# Side-chain swaps in a minibinder against an Acinetobacter LprI-domain protein

The target is the lysozyme inhibitor LprI N-terminal domain-containing protein from Acinetobacter.

Target sequence: MKFLNIIIFSLSAHLSVTAFASSEQTTLPLPDRSYTHAKFQPSYLTCIEQSGGATYKLQSCMDAEYSYHKQRVEQSFARIISQPDSVKKDKLMDEIANWWSDSEKYCTWDPKTEGQGQMLDAQSCSLNRVANLAEKIKNN

Starting minibinder: MRKLSREDVAELVREGQEQAEEQARRAAGWWVSLVEVVLFAAREVVRESGLSMQSAVSRVLSVIEEQEARAA

The two are predicted to dock like this:
């Protein structure tokens, strides 16, 4: 699996990039910029640069960055649920639940009918969403 | 207003865990987040009972804590 991803991504850059971009823009009508434009760690940016575009390396970079922001969300969520009950707390928890549910709806691919490009798109979509959520709720 | 038993909430927690595991596989993630399980189950509790989200989360966490205590 990993070797096939490397070969496909590295050998057909023009075709892969064109299909990748077209599929992402036409099949996922993303409702706002929170699905893109997340702020990432310098280590992630370096990891991506050093990958040379190889699929398995890109996935490894994204997995590490995802785990970092997922931990940030978990820490903030724990702080929020420990607060005294309030209308503000209730609305915040509802907003976080909606944020997560929306990500599950839009950041997806079908492994039975779609390929590795769509998998990378879904992974990137999820990474942007968790990083943007972590940033949004960090001061609660 | 609908009343949910602890067993009803436990089933929603199990469904949340299954959903989080499927999400992890689809997103190439490698582990299930407690936040995902709690949020899925709590949203279903809100939908079925009319409780506030924070009350639903509290009930879901109570069930999860009980399940973990039994497993220890």
């Amino acid at each position: 699996m990993k070797f096939l991803n490397i070969i496909i991504f590295s050998l057909s850059a023009h075709l892969s990039v064109t299909a990748f971009a077209s599929s992402e823009q036409t099949t996922l009508p993303l409702p706002d910029r929170s699905y893109t434009h997340a702020k990432f760690q310098p280590s992630y940016l370096t990891c991506i640069e050093q990958s040379g575009g190889a699929t398995y390396k890109l996935q490894s970079c994204m997995d590490a960055e995802y785990s970092y922001h997922k931990q940030r969300v978990e820490q903030s969520f724990a702080r929020i649920i420990s607060q005294p009950d309030s209308v503000k707390k209730d609305k915040l928890m509802d907003e976080i639940a909606n944020w997560w549910s929306d990500s599950e709806k839009y950041c997806t691919w079908d492994p039975k009918t779609e390929g590795q490009g769509q998998m990378l798109d879904a992974q990137s979509c999820s990474l942007n969403r968790v990083a943007n959520l972590a940033e949004k709720i960090k001061n609660n | 207003m609908r009343k949910l038993s602890r067993e009803d909430v436990a089933e929603l927690v199990r469904e949340g865990q299954e959903q989080a595991e499927e999400q992890a596989r689809r997103a190439a993630g490698w582990w299930v987040s407690l936040v995902e399980v709690v949020l899925f189950a709590a949203r279903e509790v809100v939908r079925e009972s009319g409780l506030s989200m924070q009350s639903a989360v509290s009930r879901v966490l109570s069930v999860i804590e009980e399940q973990e205590a039994r497993a220890a």

All structures and binding effects described here are computed by a model rather than measured.

## Phenylalanine in place of Gln23

Phenylalanine in place of Gln23, in the binder's first helix, pushes predicted binding upward. Both side chains rest against target Glu104, but the ring may offer a broader packing surface. Elsewhere, binder Arg43 gains a salt bridge to target Asp94 and a hydrogen bond to its backbone. This candidate becomes the working design.

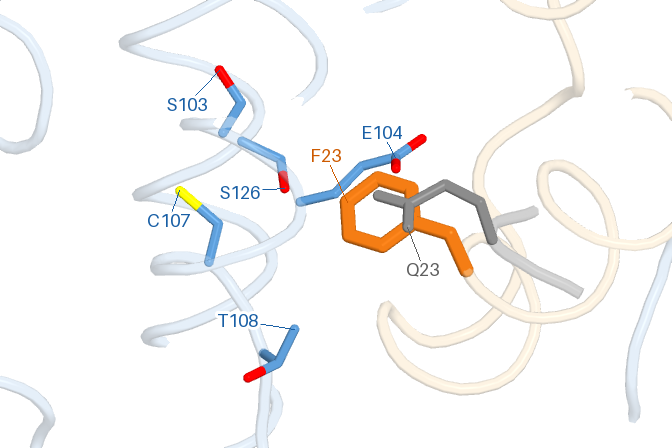
Phenylalanine (orange) in place of Gln23 (gray), with target Ser103, Glu104 and Ser126 in blue. These views use one predicted model apiece and draw its polar contacts as dashes; some don't hold up in repeat predictions, and the text doesn't count them.

## Valine in place of Arg25, threonine in place of Arg43

The candidate with valine in place of Arg25 and threonine in place of Arg43 is predicted to bind less tightly than the working design. In the second helix, threonine gives up arginine's bonds to target Asp94 and Asn98 and only grazes Ala97. In the first, valine just reaches target Trp109. The lost bonds are a plausible cause, but the binder also shifts and neither swap is tested alone. Both are dropped.

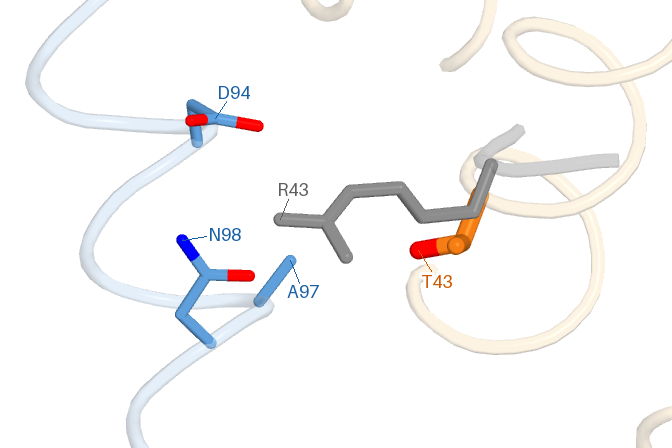
Threonine in place of Arg43, with target Asp94, Ala97 and Asn98.

## Aspartate in place of Met53

With aspartate in place of Met53, in the third helix, the binder is expected to hold far more loosely. Methionine lies against target Met93 while its backbone hydrogen-bonds to Asp90. The candidate cannot be placed reliably, perhaps because target Asp90 and Asp94 repel the new carboxylate. Methionine stays.

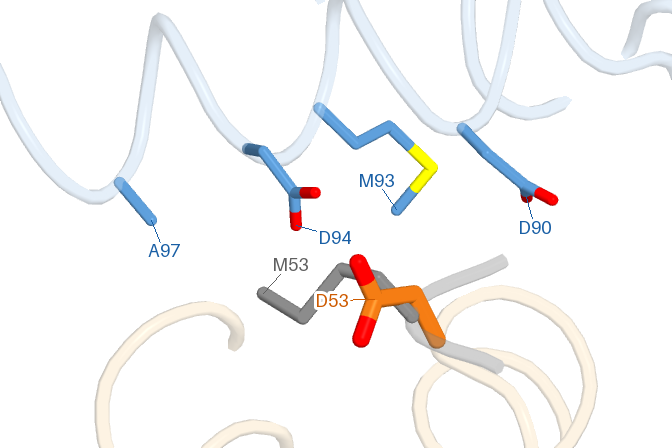
Aspartate in place of Met53, with target Asp90, Met93 and Asp94.

## Serine in place of Val35

If serine goes in place of Val35, in the second helix, predicted binding rises. Valine presses against target Glu74, Phe77 and Trp100. Serine keeps the Phe77 contact and hydrogen-bonds to the other two, suggesting that a small hydroxyl group suits this partly polar site. The binder shifts, and its Trp31 gains hydrogen bonds to target Ser67 and Lys70. The swap is kept.

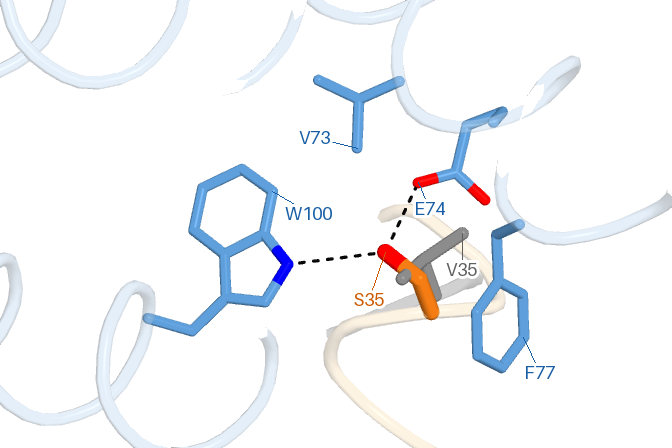
Serine in place of Val35, with target Glu74, Phe77 and Trp100.

## Glutamate in place of Leu61

For glutamate in place of Leu61, the computed outlook is strongly negative. This third-helix leucine only brushes target Ile81, yet the candidate has no dependable bound arrangement. So light a contact hardly explains the loss; a charge in nonpolar surroundings may disturb the binder's own fold. Leucine stays.

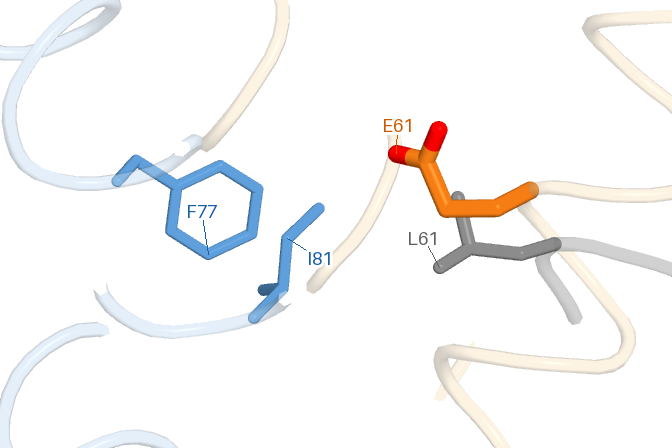
Glutamate in place of Leu61, with target Phe77 and Ile81.

## Threonine in place of Ser35

The binder receives threonine in place of Ser35, and the predicted outcome is a decline. Threonine still touches target Phe77 but loses the hydrogen bonds to Glu74 and Trp100. Branched like valine, it may be unable to aim its hydroxyl as serine does. Binder Gln19 also loses its hold on target Glu104. Serine stays.

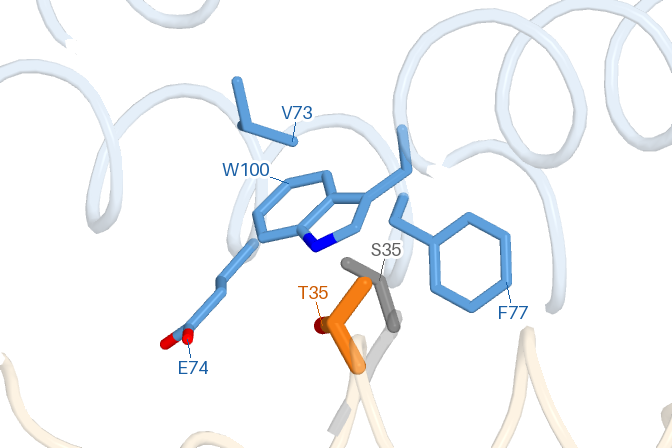
Threonine in place of Ser35, with target Glu74, Phe77 and Trp100.

## Tyrosine in place of Met53

Tyrosine in place of Met53 pushes predicted binding sharply downward. Methionine now fits against target Met93 and Asp94, whereas the tyrosine candidate finds no convincing placement. A rigid ring probably cannot occupy the space that a flexible chain does. The swap is dropped.

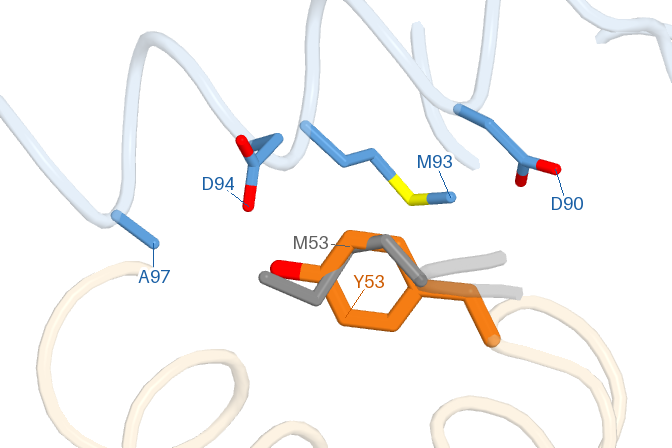
Tyrosine in place of Met53, with target Asp90, Met93 and Asp94.

## Phenylalanine in place of Leu34

The candidate with phenylalanine in place of Leu34 is predicted to bind about as tightly as the working design. This second-helix position trades a backbone hydrogen bond to target Glu74 for contact with Phe77. Binder Trp31 loses its hydrogen bond to target Ser67, and binder Glu36 its salt bridge to target Lys70. Gain and losses appear to cancel, and leucine stays.

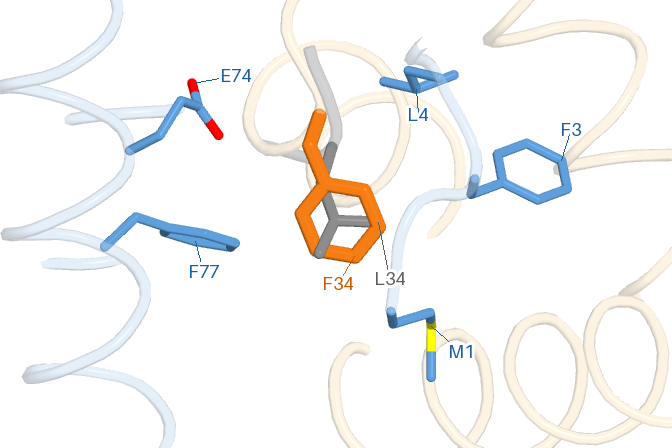
Phenylalanine in place of Leu34, with target Glu74 and Phe77.

## Lysine in place of Phe23

With lysine in place of Phe23, the binder is expected to bind much as before. The ring lies against target Trp100, Ser103 and Glu104, while lysine only skims Tyr66, Trp100 and Glu104. A positive charge near that glutamate may offset the lost packing, although no salt bridge appears. Phenylalanine stays.

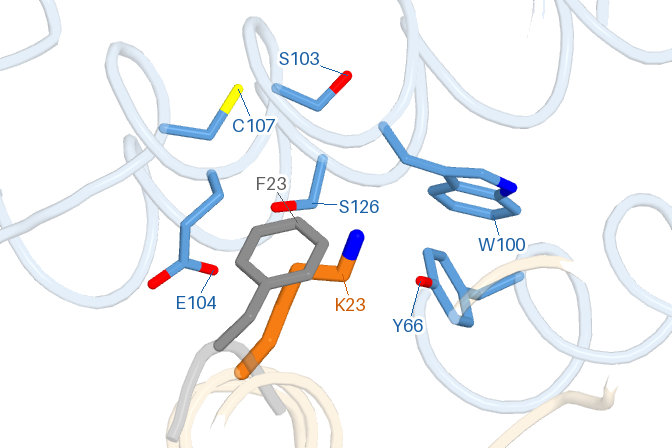
Lysine in place of Phe23, with target Tyr66, Trp100 and Glu104.

## Arginine in place of Met53

If arginine goes in place of Met53, predicted binding falls. Arginine keeps the packing against target Met93 and Asp94 and forms salt bridges with Asp90 and Asp94. However, the backbone hydrogen bond to Asp90 disappears, the binder shifts, and its Trp31 loses hydrogen bonds to target Ser67 and Lys70. The new charge pairs seem to come at the expense of the wider fit. Methionine stays.

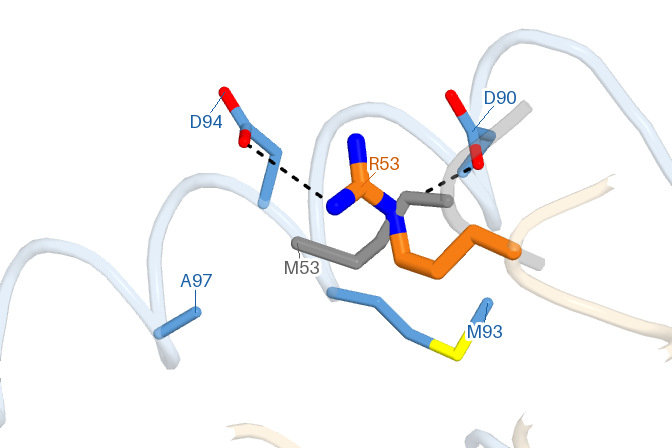
Arginine in place of Met53, with target Asp90, Met93 and Asp94.

## Aspartate in place of Phe23

For aspartate in place of Phe23, the computed outlook is negative. The ring's packing is lost, and a carboxylate now sits near target Glu104. Since lysine also sheds packing yet is tolerated, repulsion is a likely contributor. The swap is dropped.

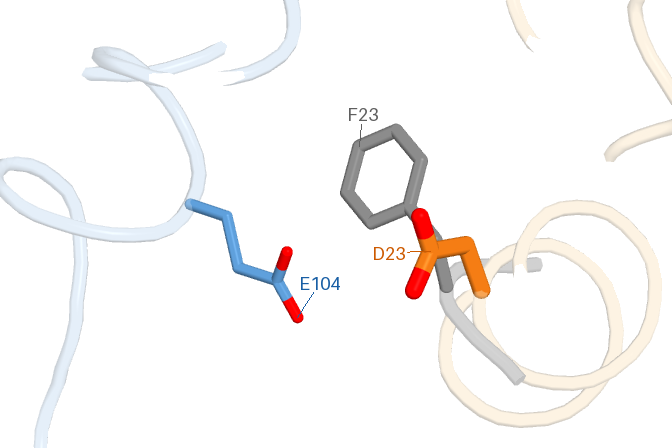
Aspartate in place of Phe23, with target Glu104 and the old binder overlaid on the new pose.

## Glycine in place of Leu39

The binder receives glycine in place of Leu39, and the predicted outcome is a large improvement. From the second helix, leucine contacts target Phe77, Ile96 and Ala97; glycine scarcely reaches Ala97. Yet binder Leu34, Phe40 and Arg43 gain packing against target Phe77, Glu104 and Ser101, respectively. Removing bulk may let the whole helix settle closer, outweighing glycine's usual cost to helix stability. The swap is kept.

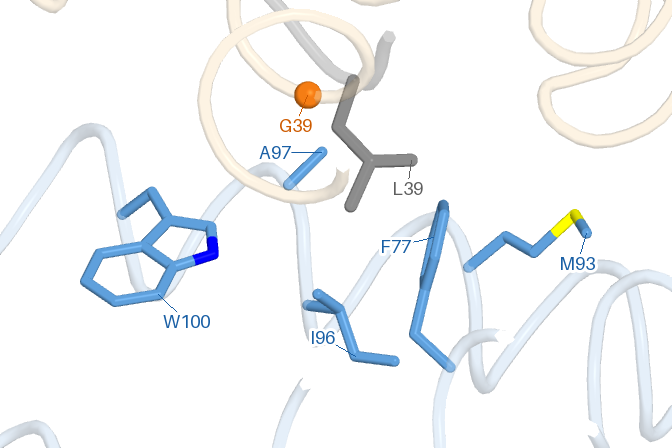
Glycine in place of Leu39, with target Phe77, Ile96 and Ala97.

## Lysine in place of Glu36

Lysine in place of Glu36, also in the second helix, pushes predicted binding steeply downward. Glutamate rests against target Trp100 and forms a salt bridge with target Lys70. Reversing its charge presumably turns attraction into repulsion, and no reliable complex emerges. Glutamate stays.

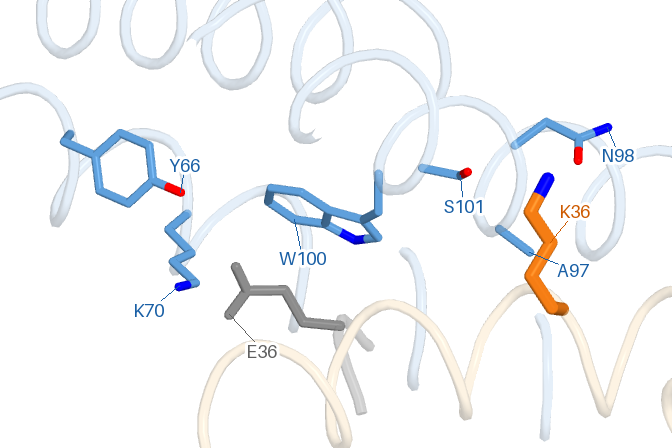
Lysine in place of Glu36, overlaid on the earlier design's pose, with target Lys70 and Trp100.

## Tyrosine in place of Met53, alongside Gly39

The candidate with tyrosine in place of Met53, now carrying Gly39, is predicted to bind far less tightly than the working design. Methionine here touches target Ala97 as well as Met93 and Asp94. Tyrosine again leaves the placement uncertain, so trimming the second helix apparently makes no room for it. The swap is dropped.

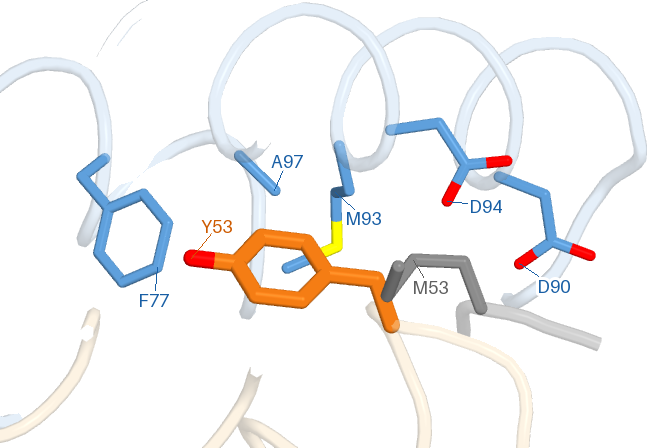
Tyrosine in place of Met53, with target Met93, Asp94 and Ala97.

## Tyrosine in place of Phe23, proline in place of Trp30

With tyrosine in place of Phe23 and proline in place of Trp30, the binder is expected to hold far more tightly. Tyrosine preserves the ring's contacts with target Trp100, Ser103 and Glu104 and adds a hydrogen bond to Ser126. In the loop after the first helix, proline settles against target Asp63, which tryptophan only grazes, and may stiffen the backbone. Neither swap can be credited alone, and both are kept.

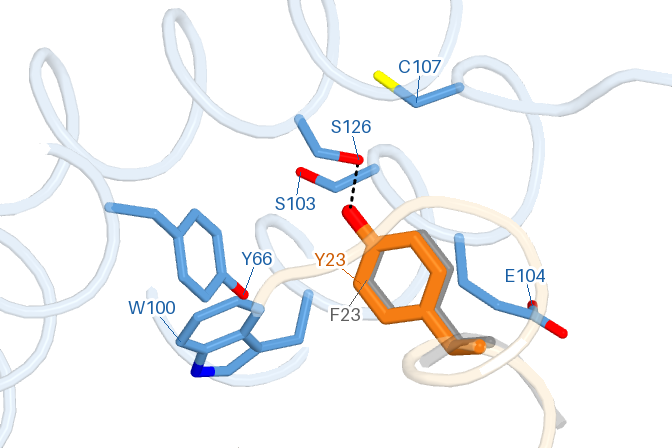
Tyrosine in place of Phe23, with target Trp100, Ser103, Glu104 and Ser126.

## Proline in place of Ser33

If proline goes in place of Ser33, in the same loop, predicted binding falls sharply. Serine sits against target Lys70 and Glu74 and hydrogen-bonds to the latter. Proline cannot donate that bond and may distort the entry to the second helix, which could explain why no trustworthy placement is found. Serine stays.

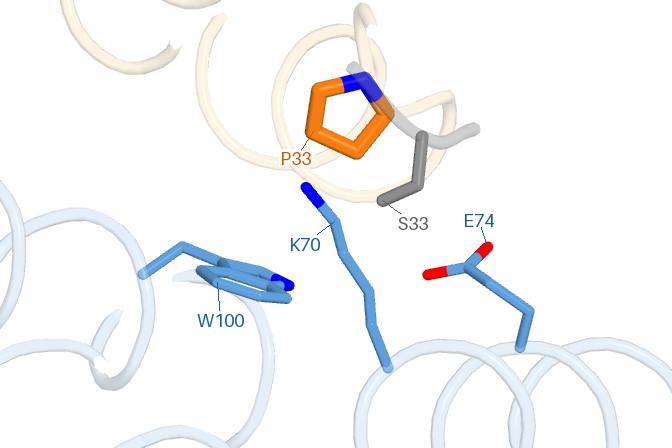
Proline in place of Ser33, overlaid on the earlier design's pose, with target Lys70 and Glu74.

## What the predictions favor

The best candidate carries Tyr23, Pro30, Ser35 and Gly39, and its predicted binding is far better than that of the starting minibinder.

Final sequence: MRKLSREDVAELVREGQEQAEEYARRAAGPWVSLSEVVGFAAREVVRESGLSMQSAVSRVLSVIEEQEARAA

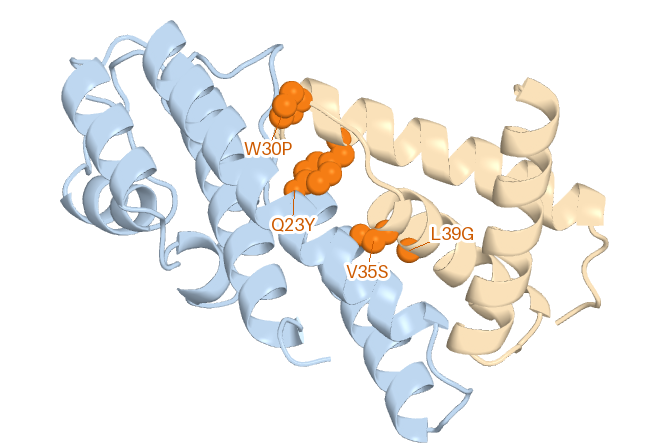
The final complex, with the target pale blue, the binder pale orange and the side chains that differ from the start as orange spheres.

The predictions favor small residues where the binder's second helix faces target Phe77 and Trp100: a hydrogen-bonding serine at 35 and glycine at 39. Around them, they favor keeping binder Ser33 for target Glu74, an acidic residue at 36 for target Lys70, and probably arginine at 43 for target Asn98 and Ser101.

Binder position 23 suits an aromatic ring and tolerates lysine, with tyrosine faring best when paired with Pro30. The third helix does best with flexible methionine at 53 and nonpolar leucine at 61.

The binder features to avoid are acidic side chains at 23, 53 or 61, branching at 35, lysine at 36, leucine's bulk at 39, tyrosine or arginine at 53, and proline at 33.